The target is a universal stress protein from Acidithiobacillus. Its binding site centres on a largely hydrophobic strand near the C-terminus, flanked by helices, loops and the N-terminal tail.

Target sequence: MDNFPVQHVMVAVDFSEMALPTALAAAQEARLHQAKLTIIHVFNPQMLNLQMPEEILPPTLDLREKLLHLAHAEMDKLHKAMDSEGMQAEMVLEESADNIGRAIAAYGKAHQADLLVVGSHGHSGLGRLLLGSVANDVLNHAHCPVLVIKHT

The starting design is a 91-residue minibinder: MSTFSSPEDAELARRLVERFAEVLPGYALEIDEVAPGRLRIVMSERLPDGSLDEVALFMLRREWVEDEDAAIDFIVGVLDAYRRFREARAR

Modelled complex:
């Protein structure tokens, strides 16, 4: 372990059905290294194109508040599930207008993560890992090692 | 046919693959240099039909694997954690 001084594992989750398996895999890694675990979700409230029709738009603040409420609820559910598995984690909900993968990498750098973990989407028909756009962006921008783990 | 920026890095990668195969023969590594000094390590399970099933991917700088024993221990730990997670979910 001394040549891999992993003291802070950060896992990025997207609230798909894979969020819990991905977080548990990262928790196993953190426990193996006796490291702190952070579970982060980055959301971008710019999901709606504010340059679209201007006659009647839902209020952007109202949509943002709804997204925040949903994200908090999902983080709470994940936190409780992690607790029931005996896994302690710091839960972080981060808002960014930036590319999600870049935001994950930037947060990891600012908070001194030693290992970033992201989940895969499973396999192709040829046994290859399927990487989403967020995972690819994290892989391309991270300051530290990035681990992608199959969880099914 | 891997292309590495130096013969020393190519030899290091080859040694890691060979040493890992001796430690965990049910698994395989593929190591590529995707940019100068930046490595991609793909970890695969060897299936009974002889094919490879990718289970993890690790992207890191070359400096992380200069201590070959430590690098192998880390990768083994990742696969061990993955295997335990999968077995728990199968129930």
């Amino acid at each position: 372990m001394d040549n891999f001084p992993v003291q802070h594992v950060m896992v990025a989750v997207d609230f798909s059905e894979m969020a819990l398996p991905t977080a548990l895999a990262a928790a196993q890694e953190a426990r193996l290294h006796q490291a702190k675990l952070t579970i982060i979700h980055v959301f971008n409230p710019q999901m709606l194109n504010l340059q679209m029709p201007e006659e009647i738009l839902p209020p952007t603040l109202d949509l943002r508040e709804k997204l925040l409420h949903l994200a908090h609820a999902e983080m709470d559910k994940l936190h409780k599930a992690m607790d029931s598995e005996g896994m302690q984690a710091e839960m972080v909900l981060e808002e960014s207008a930036d590319n999600i993968g870049r935001a994950i990498a930037a947060y990891g750098k600012a908070h001194q993560a030693d290992l970033l973990v992201v989940g895969s989407h499973g396999h192709s028909g040829l046994g290859r890992l399927l990487l989403g756009s967020v995972a690819n962006d994290v892989l391309n921008h991270a300051h530290c090692p990035v681990l992608v783990i199959k969880h099914t | 046919m891997s292309t590495f920026s130096s013969p020393e890095d190519a030899e290091l990668a080859r040694r890691l693959v060979e040493r890992f195969a001796e430690v965990l023969p049910g698994y395989a590594l593929e190591i590529d240099e995707v940019a100068p000094g930046r490595l991609r390590i793909v970890m695969s399970e060897r299936l009974p039909d002889g094919s490879l099933d990718e289970v993890a991917l690790f992207m890191l700088r070359r400096e992380w694997v200069e201590d070959e024993d430590a690098a192998i221990d880390f990768i083994v730990g990742v696969l061990d954690a993955y295997r335990r997670f999968r077995e728990a979910r199968a129930r």

All structures and binding effects here are computed rather than measured, so they may be mistaken.

The binder's third strand pairs with the target, forming backbone hydrogen bonds from Val55, Leu57 and Met59 to target Lys150, Val148 and Val146, respectively. Its second helix lies alongside. Each design edits the incumbent, the best binder so far. Target residues are always labelled as such, and all others belong to the binder.

Is binding lost with p.Val55Ile/p.Met59Gly/p.Phe74Leu?

Prediction: Yes, binding declines sharply. In the incumbent, Val55 and Met59 join the strand pairing, Met59 rests against target Leu139, and Phe74 reaches from the second helix to target Phe4 and His33. The variant cannot be placed reliably on the target. Glycine may loosen the strand and leucine may underfill the ring's space, but their effects cannot be separated.

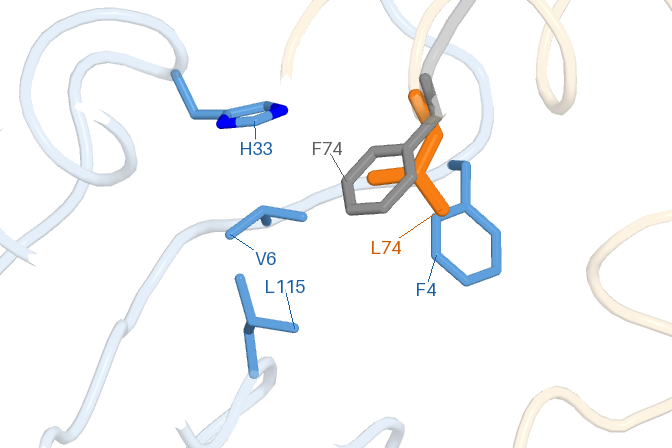
The p.Phe74Leu edit, with the old side chain in gray, the new one in orange, and target Phe4, Val6, His33 and Leu115 in blue. Throughout, dashed lines are the polar contacts of just the one model drawn; the text counts only contacts that most of the models share.

What is the best estimate: does p.Phe58Gly strengthen, weaken or preserve binding?

Prediction: It weakens binding greatly, by this estimate. Phe58 sits in the pairing strand, nestled against target Leu115, Pro145, Val146 and Leu147. With glycine, no convincing complex emerges, probably because this hydrophobic patch loses its cover and the strand becomes more flexible.

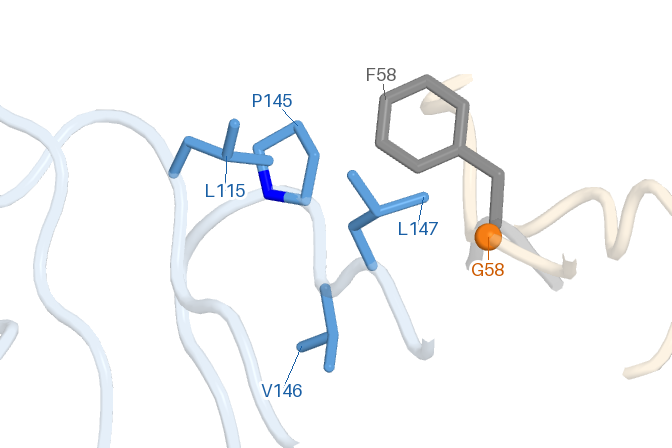
The p.Phe58Gly variant overlaid on the earlier pose, with target Leu115, Pro145, Val146 and Leu147.

Does p.Gly77Tyr affect how the binder binds the target?

Prediction: It seems to: binding weakens severely. Gly77, in the second helix, only grazes target Glu29 and Leu32, and the tyrosine variant has no dependable binding mode. A large ring probably cannot fit where the helix comes so close to the target.

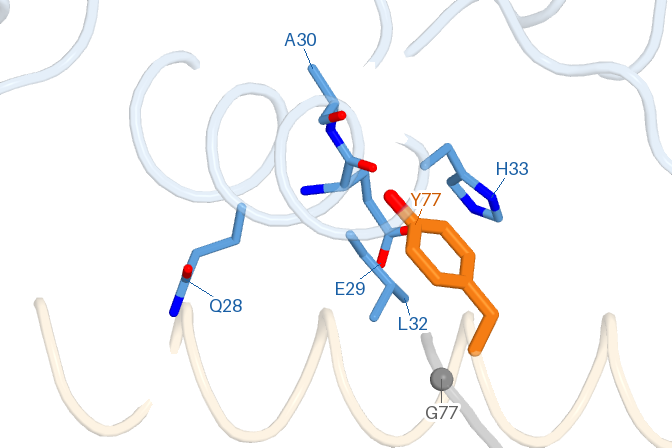
The p.Gly77Tyr variant overlaid on the earlier pose, near target Glu29, Leu32 and His33.

Is binding preserved in the p.Ala81Pro variant?

Prediction: No, it's reduced. Ala81 brushes target Gln28 and Glu29. Proline sits more snugly against target Gln28, and Val78 gains a backbone hydrogen bond to target Glu29, but Phe58 loses its packing with target Leu115, Pro145 and Val146. Proline may distort the second helix and unsettle the neighbouring strand.

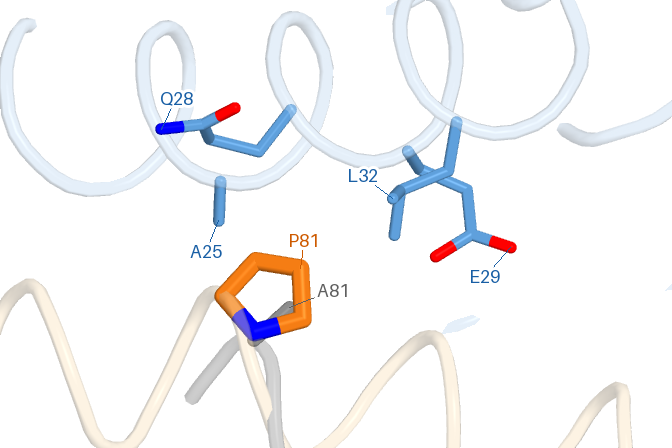
The p.Ala81Pro edit beside target Ala25, Gln28, Glu29 and Leu32.

How does binding shift, if at all, with p.Asp67Asn/p.Asp69Ala/p.Phe85His?

Prediction: It shifts upward, and all three edits enter the incumbent. Loop residue 67, already skimming target Asn3, now skims target Asp2 too. In the second helix, position 69 has no lasting contact either way, and His85 gives up phenylalanine's packing against target Pro21 and Leu24. Elsewhere, Arg89 gains a hydrogen bond to the backbone of target Thr152, while Glu54 loses its salt bridge to target Arg128. Less negative charge near target Asp2 may help, but no single edit can take the credit.

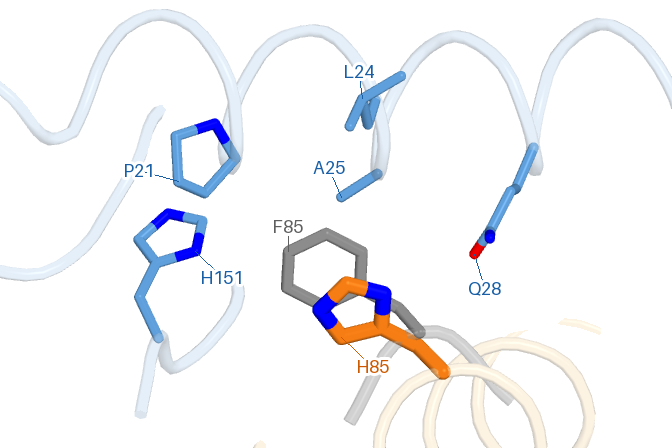
The p.Phe85His edit with target Pro21, Leu24, Ala25 and Gln28.

If we make p.Arg38Lys/p.Ala56Pro/p.Phe74Leu, do we lose affinity?

Prediction: Yes, affinity falls steeply. In the incumbent, Arg38 on the second strand lightly contacts target Leu139, Ala56 grazes target Leu129, Leu147 and Val148, and Phe74 leans on target His33 and Leu115. The variant's placement is too uncertain to show new contacts. Proline lacks an amide hydrogen and could disrupt the pairing strand, though p.Phe74Leu has now appeared in two heavy losses.

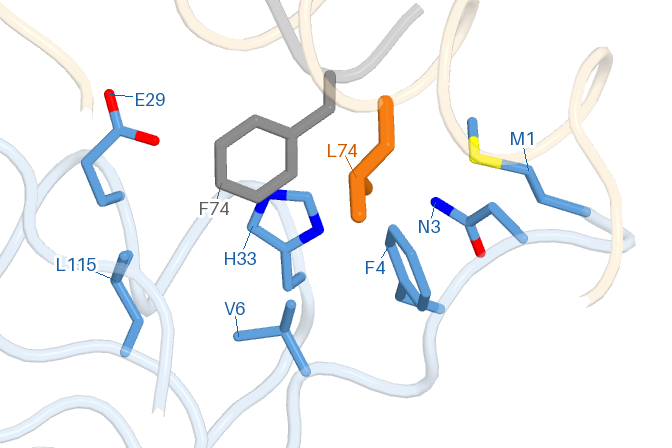
The p.Phe74Leu edit overlaid on the earlier pose, near target Phe4, Val6, His33 and Leu115.

Is binding lost with p.Arg38Ile/p.Asn67Asp/p.Val78Thr?

Prediction: Yes, binding declines. Position 38 loses its light contact with target Leu139, as does position 67 with target Asp2 and Asn3. In the second helix, Thr78 keeps valine's packing against target Glu29 and Leu147 and adds a hydrogen bond to that glutamate, while Phe58 slips from target Leu115 and Val146. The restored negative charge or a hydroxyl beside a hydrophobic surface could be responsible, but neither is tested alone.

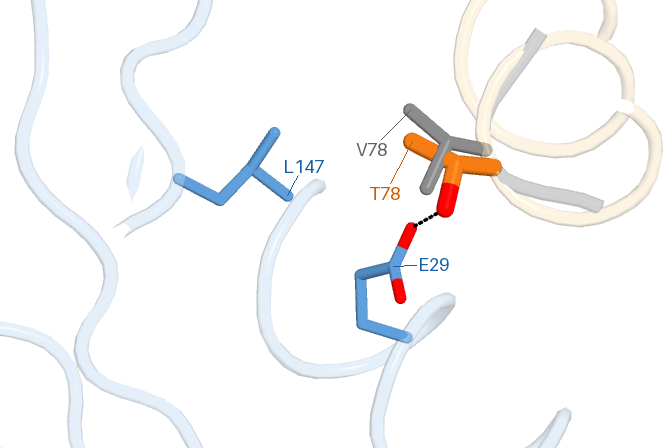
The p.Val78Thr edit beside target Glu29 and Leu147.

Would you expect p.Glu63Gln to strengthen, weaken or preserve binding?

Prediction: It preserves binding, by this estimate, and the incumbent stays. Glu63 lies in a loop with no persistent target contact, and glutamine only just reaches target Asn3. This charge appears to matter little.

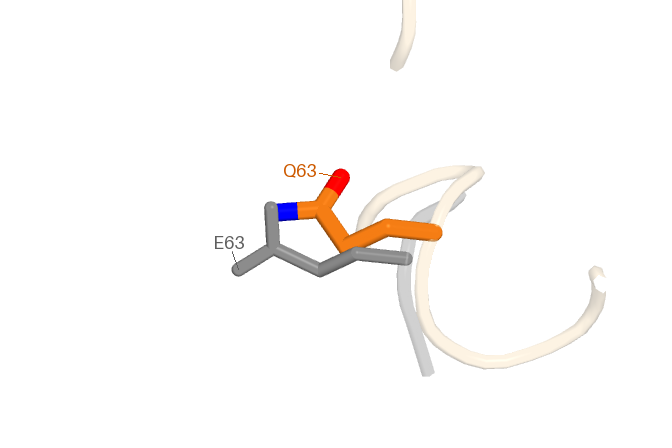
The p.Glu63Gln edit, with no target residue close enough to draw.

Does p.Asp53Ser/p.Phe58Gly/p.Phe74Tyr affect binding?

Prediction: It seems to: binding weakens drastically. The edits remove the salt bridge from Asp53, on the pairing strand, to target Lys150, strip Phe58 from its hydrophobic patch, and add a hydroxyl to the ring facing target His33 and Leu115. No trustworthy arrangement results. Since p.Phe58Gly is so damaging alone, we learn little about the other two.

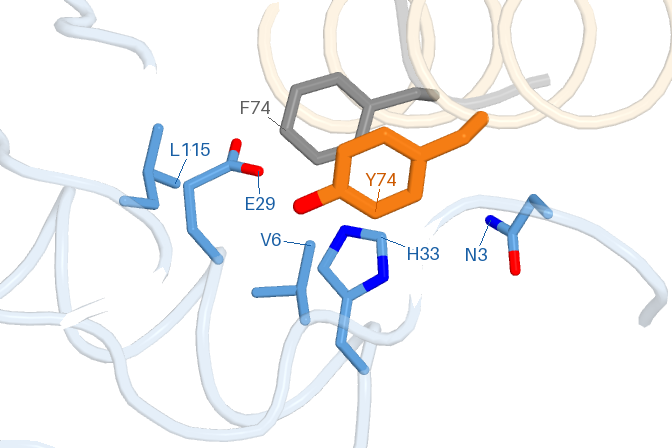
The p.Phe74Tyr edit overlaid on the earlier pose, near target Val6, His33 and Leu115.

Is binding preserved in the p.Met59Ile/p.Ala70Arg/p.Ala81Leu variant?

Prediction: No, it's greatly reduced. Beforehand, Met59 lies against target Leu139, while Ala70 and Ala81 in the second helix meet target Asn3 and Gln28, respectively. Afterward, the binder finds no clear seat. Branching in the strand or extra bulk on the helix might crowd the interface, but the cause is unresolved.

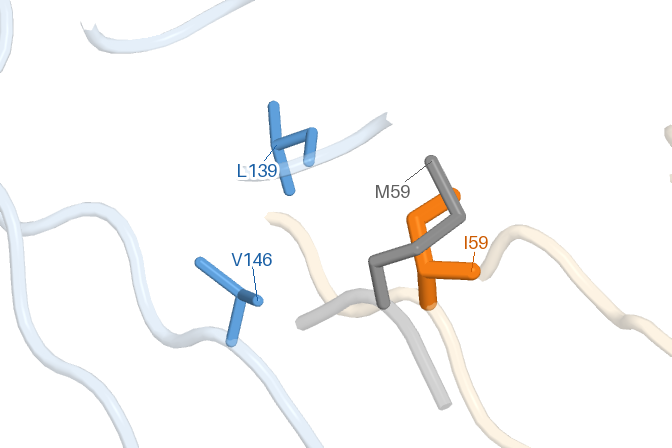
The p.Met59Ile edit with target Leu139 and Val146.

Can you tell how binding shifts, if at all, with p.Ala81Asn?

Prediction: It shifts upward, and Asn81 joins the incumbent. Like alanine, asparagine rests against target Gln28, so the contacts don't explain the gain. A compact amide may suit this polar neighbour without straining the helix as proline can.

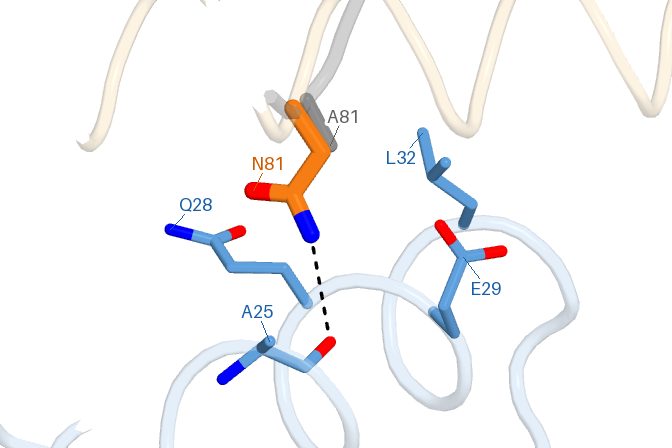
The p.Ala81Asn edit beside target Ala25, Gln28, Glu29 and Leu32.

If we make p.Leu57Val, do we lose affinity?

Prediction: Yes, affinity falls. Valine keeps the strand's backbone hydrogen bond to target Val148 but loses leucine's packing against target Leu139 and Val148. Arg40 also ends up near the like-charged target Arg128, and Phe58 parts from target Leu115. Valine generally suits strands, but here it seems too short to reach its partners.

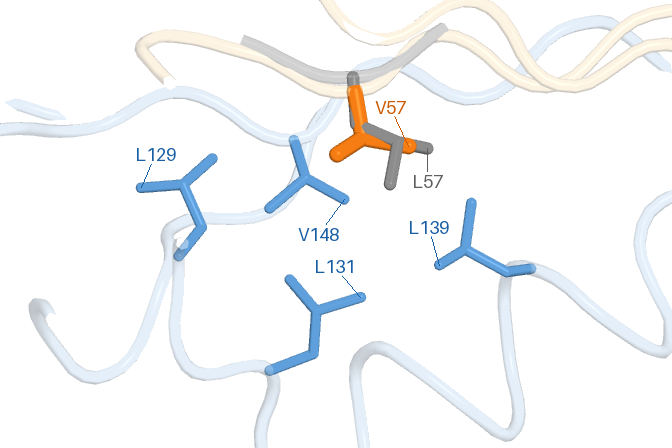
The p.Leu57Val edit among target Leu129, Leu131, Leu139 and Val148.

Is binding lost with p.Ile31Val?

Prediction: No, it's preserved, though the edit is not kept. Neither residue at this first-strand position steadily engages the target. Phe58 again parts from target Leu115, suggesting that this one contact is dispensable.

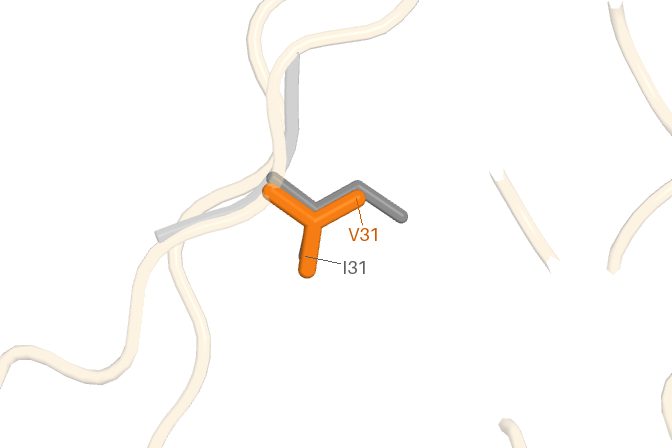
The p.Ile31Val edit, with no target residue near enough to show.

At a best estimate, does p.Arg84Asp strengthen, weaken or preserve binding?

Prediction: It preserves binding, and the incumbent stands. Arg84, in the second helix, merely brushes target Gln28, and aspartate makes no regular contact. Tolerance of a charge reversal suggests a peripheral position.

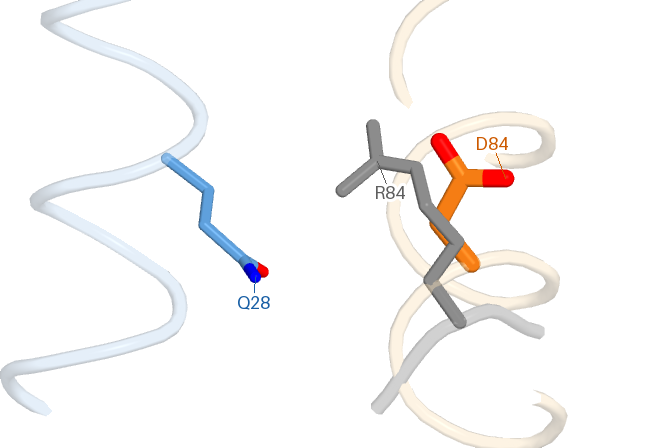
The p.Arg84Asp edit near target Gln28.

Does p.Glu66Arg affect how the binder binds the target?

Prediction: It seems to: binding improves, making this the new incumbent. A glancing loop contact with target Asn3 becomes a backbone hydrogen bond. Trp64 gains packing against target His143 and Cys144, Phe74 trades target Leu115 for target Val6, and Asn81 loses its packing with target Gln28. Because the new bond uses the backbone, arginine may act indirectly, helping the loop settle beside the target's acidic N-terminus.

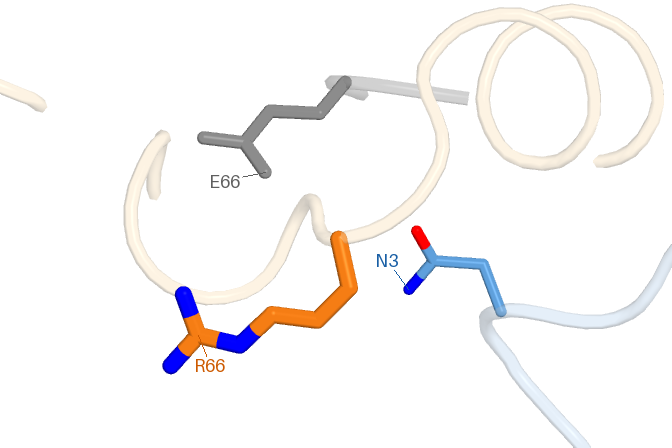
The p.Glu66Arg edit beside target Asn3, with the old binder overlaid on the new pose.

Is binding preserved in the p.Phe58Trp variant?

Prediction: No, it's reduced. Tryptophan covers the same target residues as phenylalanine: Leu115, Pro145, Val146 and Leu147. However, Leu60 and Phe74 both lose their hold on target Pro145, even as Asn81 gains a hydrogen bond to target Glu29. The larger ring probably displaces its neighbours.

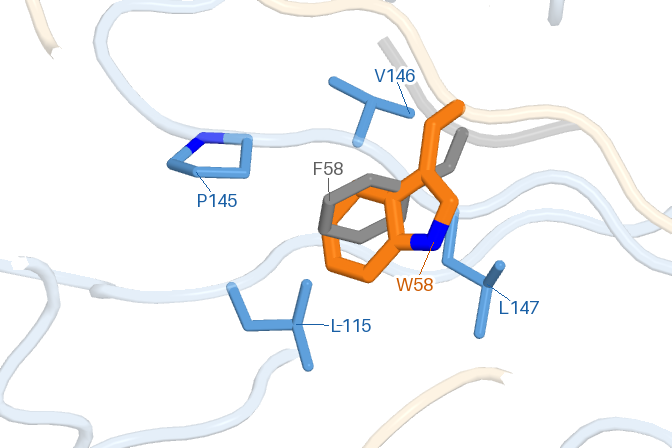
The p.Phe58Trp edit with target Leu115, Pro145, Val146 and Leu147.

The best design overall carries p.Glu66Arg/p.Asp67Asn/p.Asp69Ala/p.Ala81Asn/p.Phe85His. It has a confidently modelled interface and is predicted to bind far better than the start.

Final sequence: MSTFSSPEDAELARRLVERFAEVLPGYALEIDEVAPGRLRIVMSERLPDGSLDEVALFMLRREWVRNEAAAIDFIVGVLDNYRRHREARAR

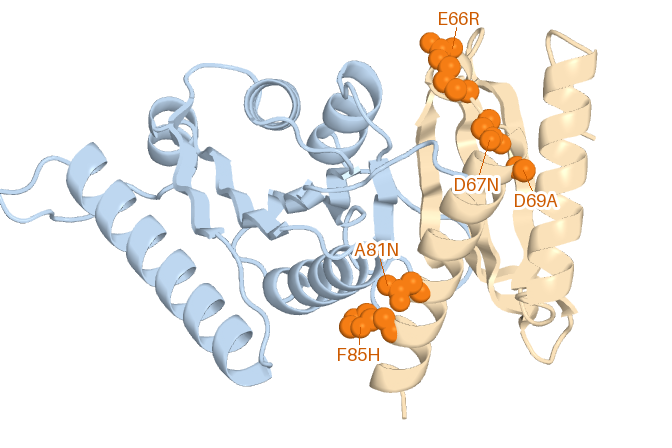
The whole final complex, with the target pale blue, the binder pale orange and side chains that differ from the start as orange spheres.

What does this target want from a binder? The predictions favor an intact pairing strand with well-fitted hydrophobic side chains. The clearest evidence is for Phe58, which beats both glycine and tryptophan on the patch around target Pro145, and for Leu57, which reaches target Leu139 where valine does not. Met59 and Leu60 extend that surface, while Asp53 and Glu54 form salt bridges to target Lys150 and Arg128 in the final model.

Along the second helix, the predictions favor tiny Gly77 and polar Asn81, which ends up hydrogen bonded to the backbone of target Gln28. Phe74, Val78, Tyr82 and His85 supply packing in the final complex, although none is tested alone. In and just beyond the loop facing the target's N-terminus, they favor less negative charge, with Arg66 the best-supported choice and Trp64 adding aromatic contact.

The predictions argue against shrinking the strand's hydrophobic anchors, enlarging positions 58 or 77, and putting proline into the contacting helix. An extra hydrogen bond is no guarantee of progress when nearby packing is lost.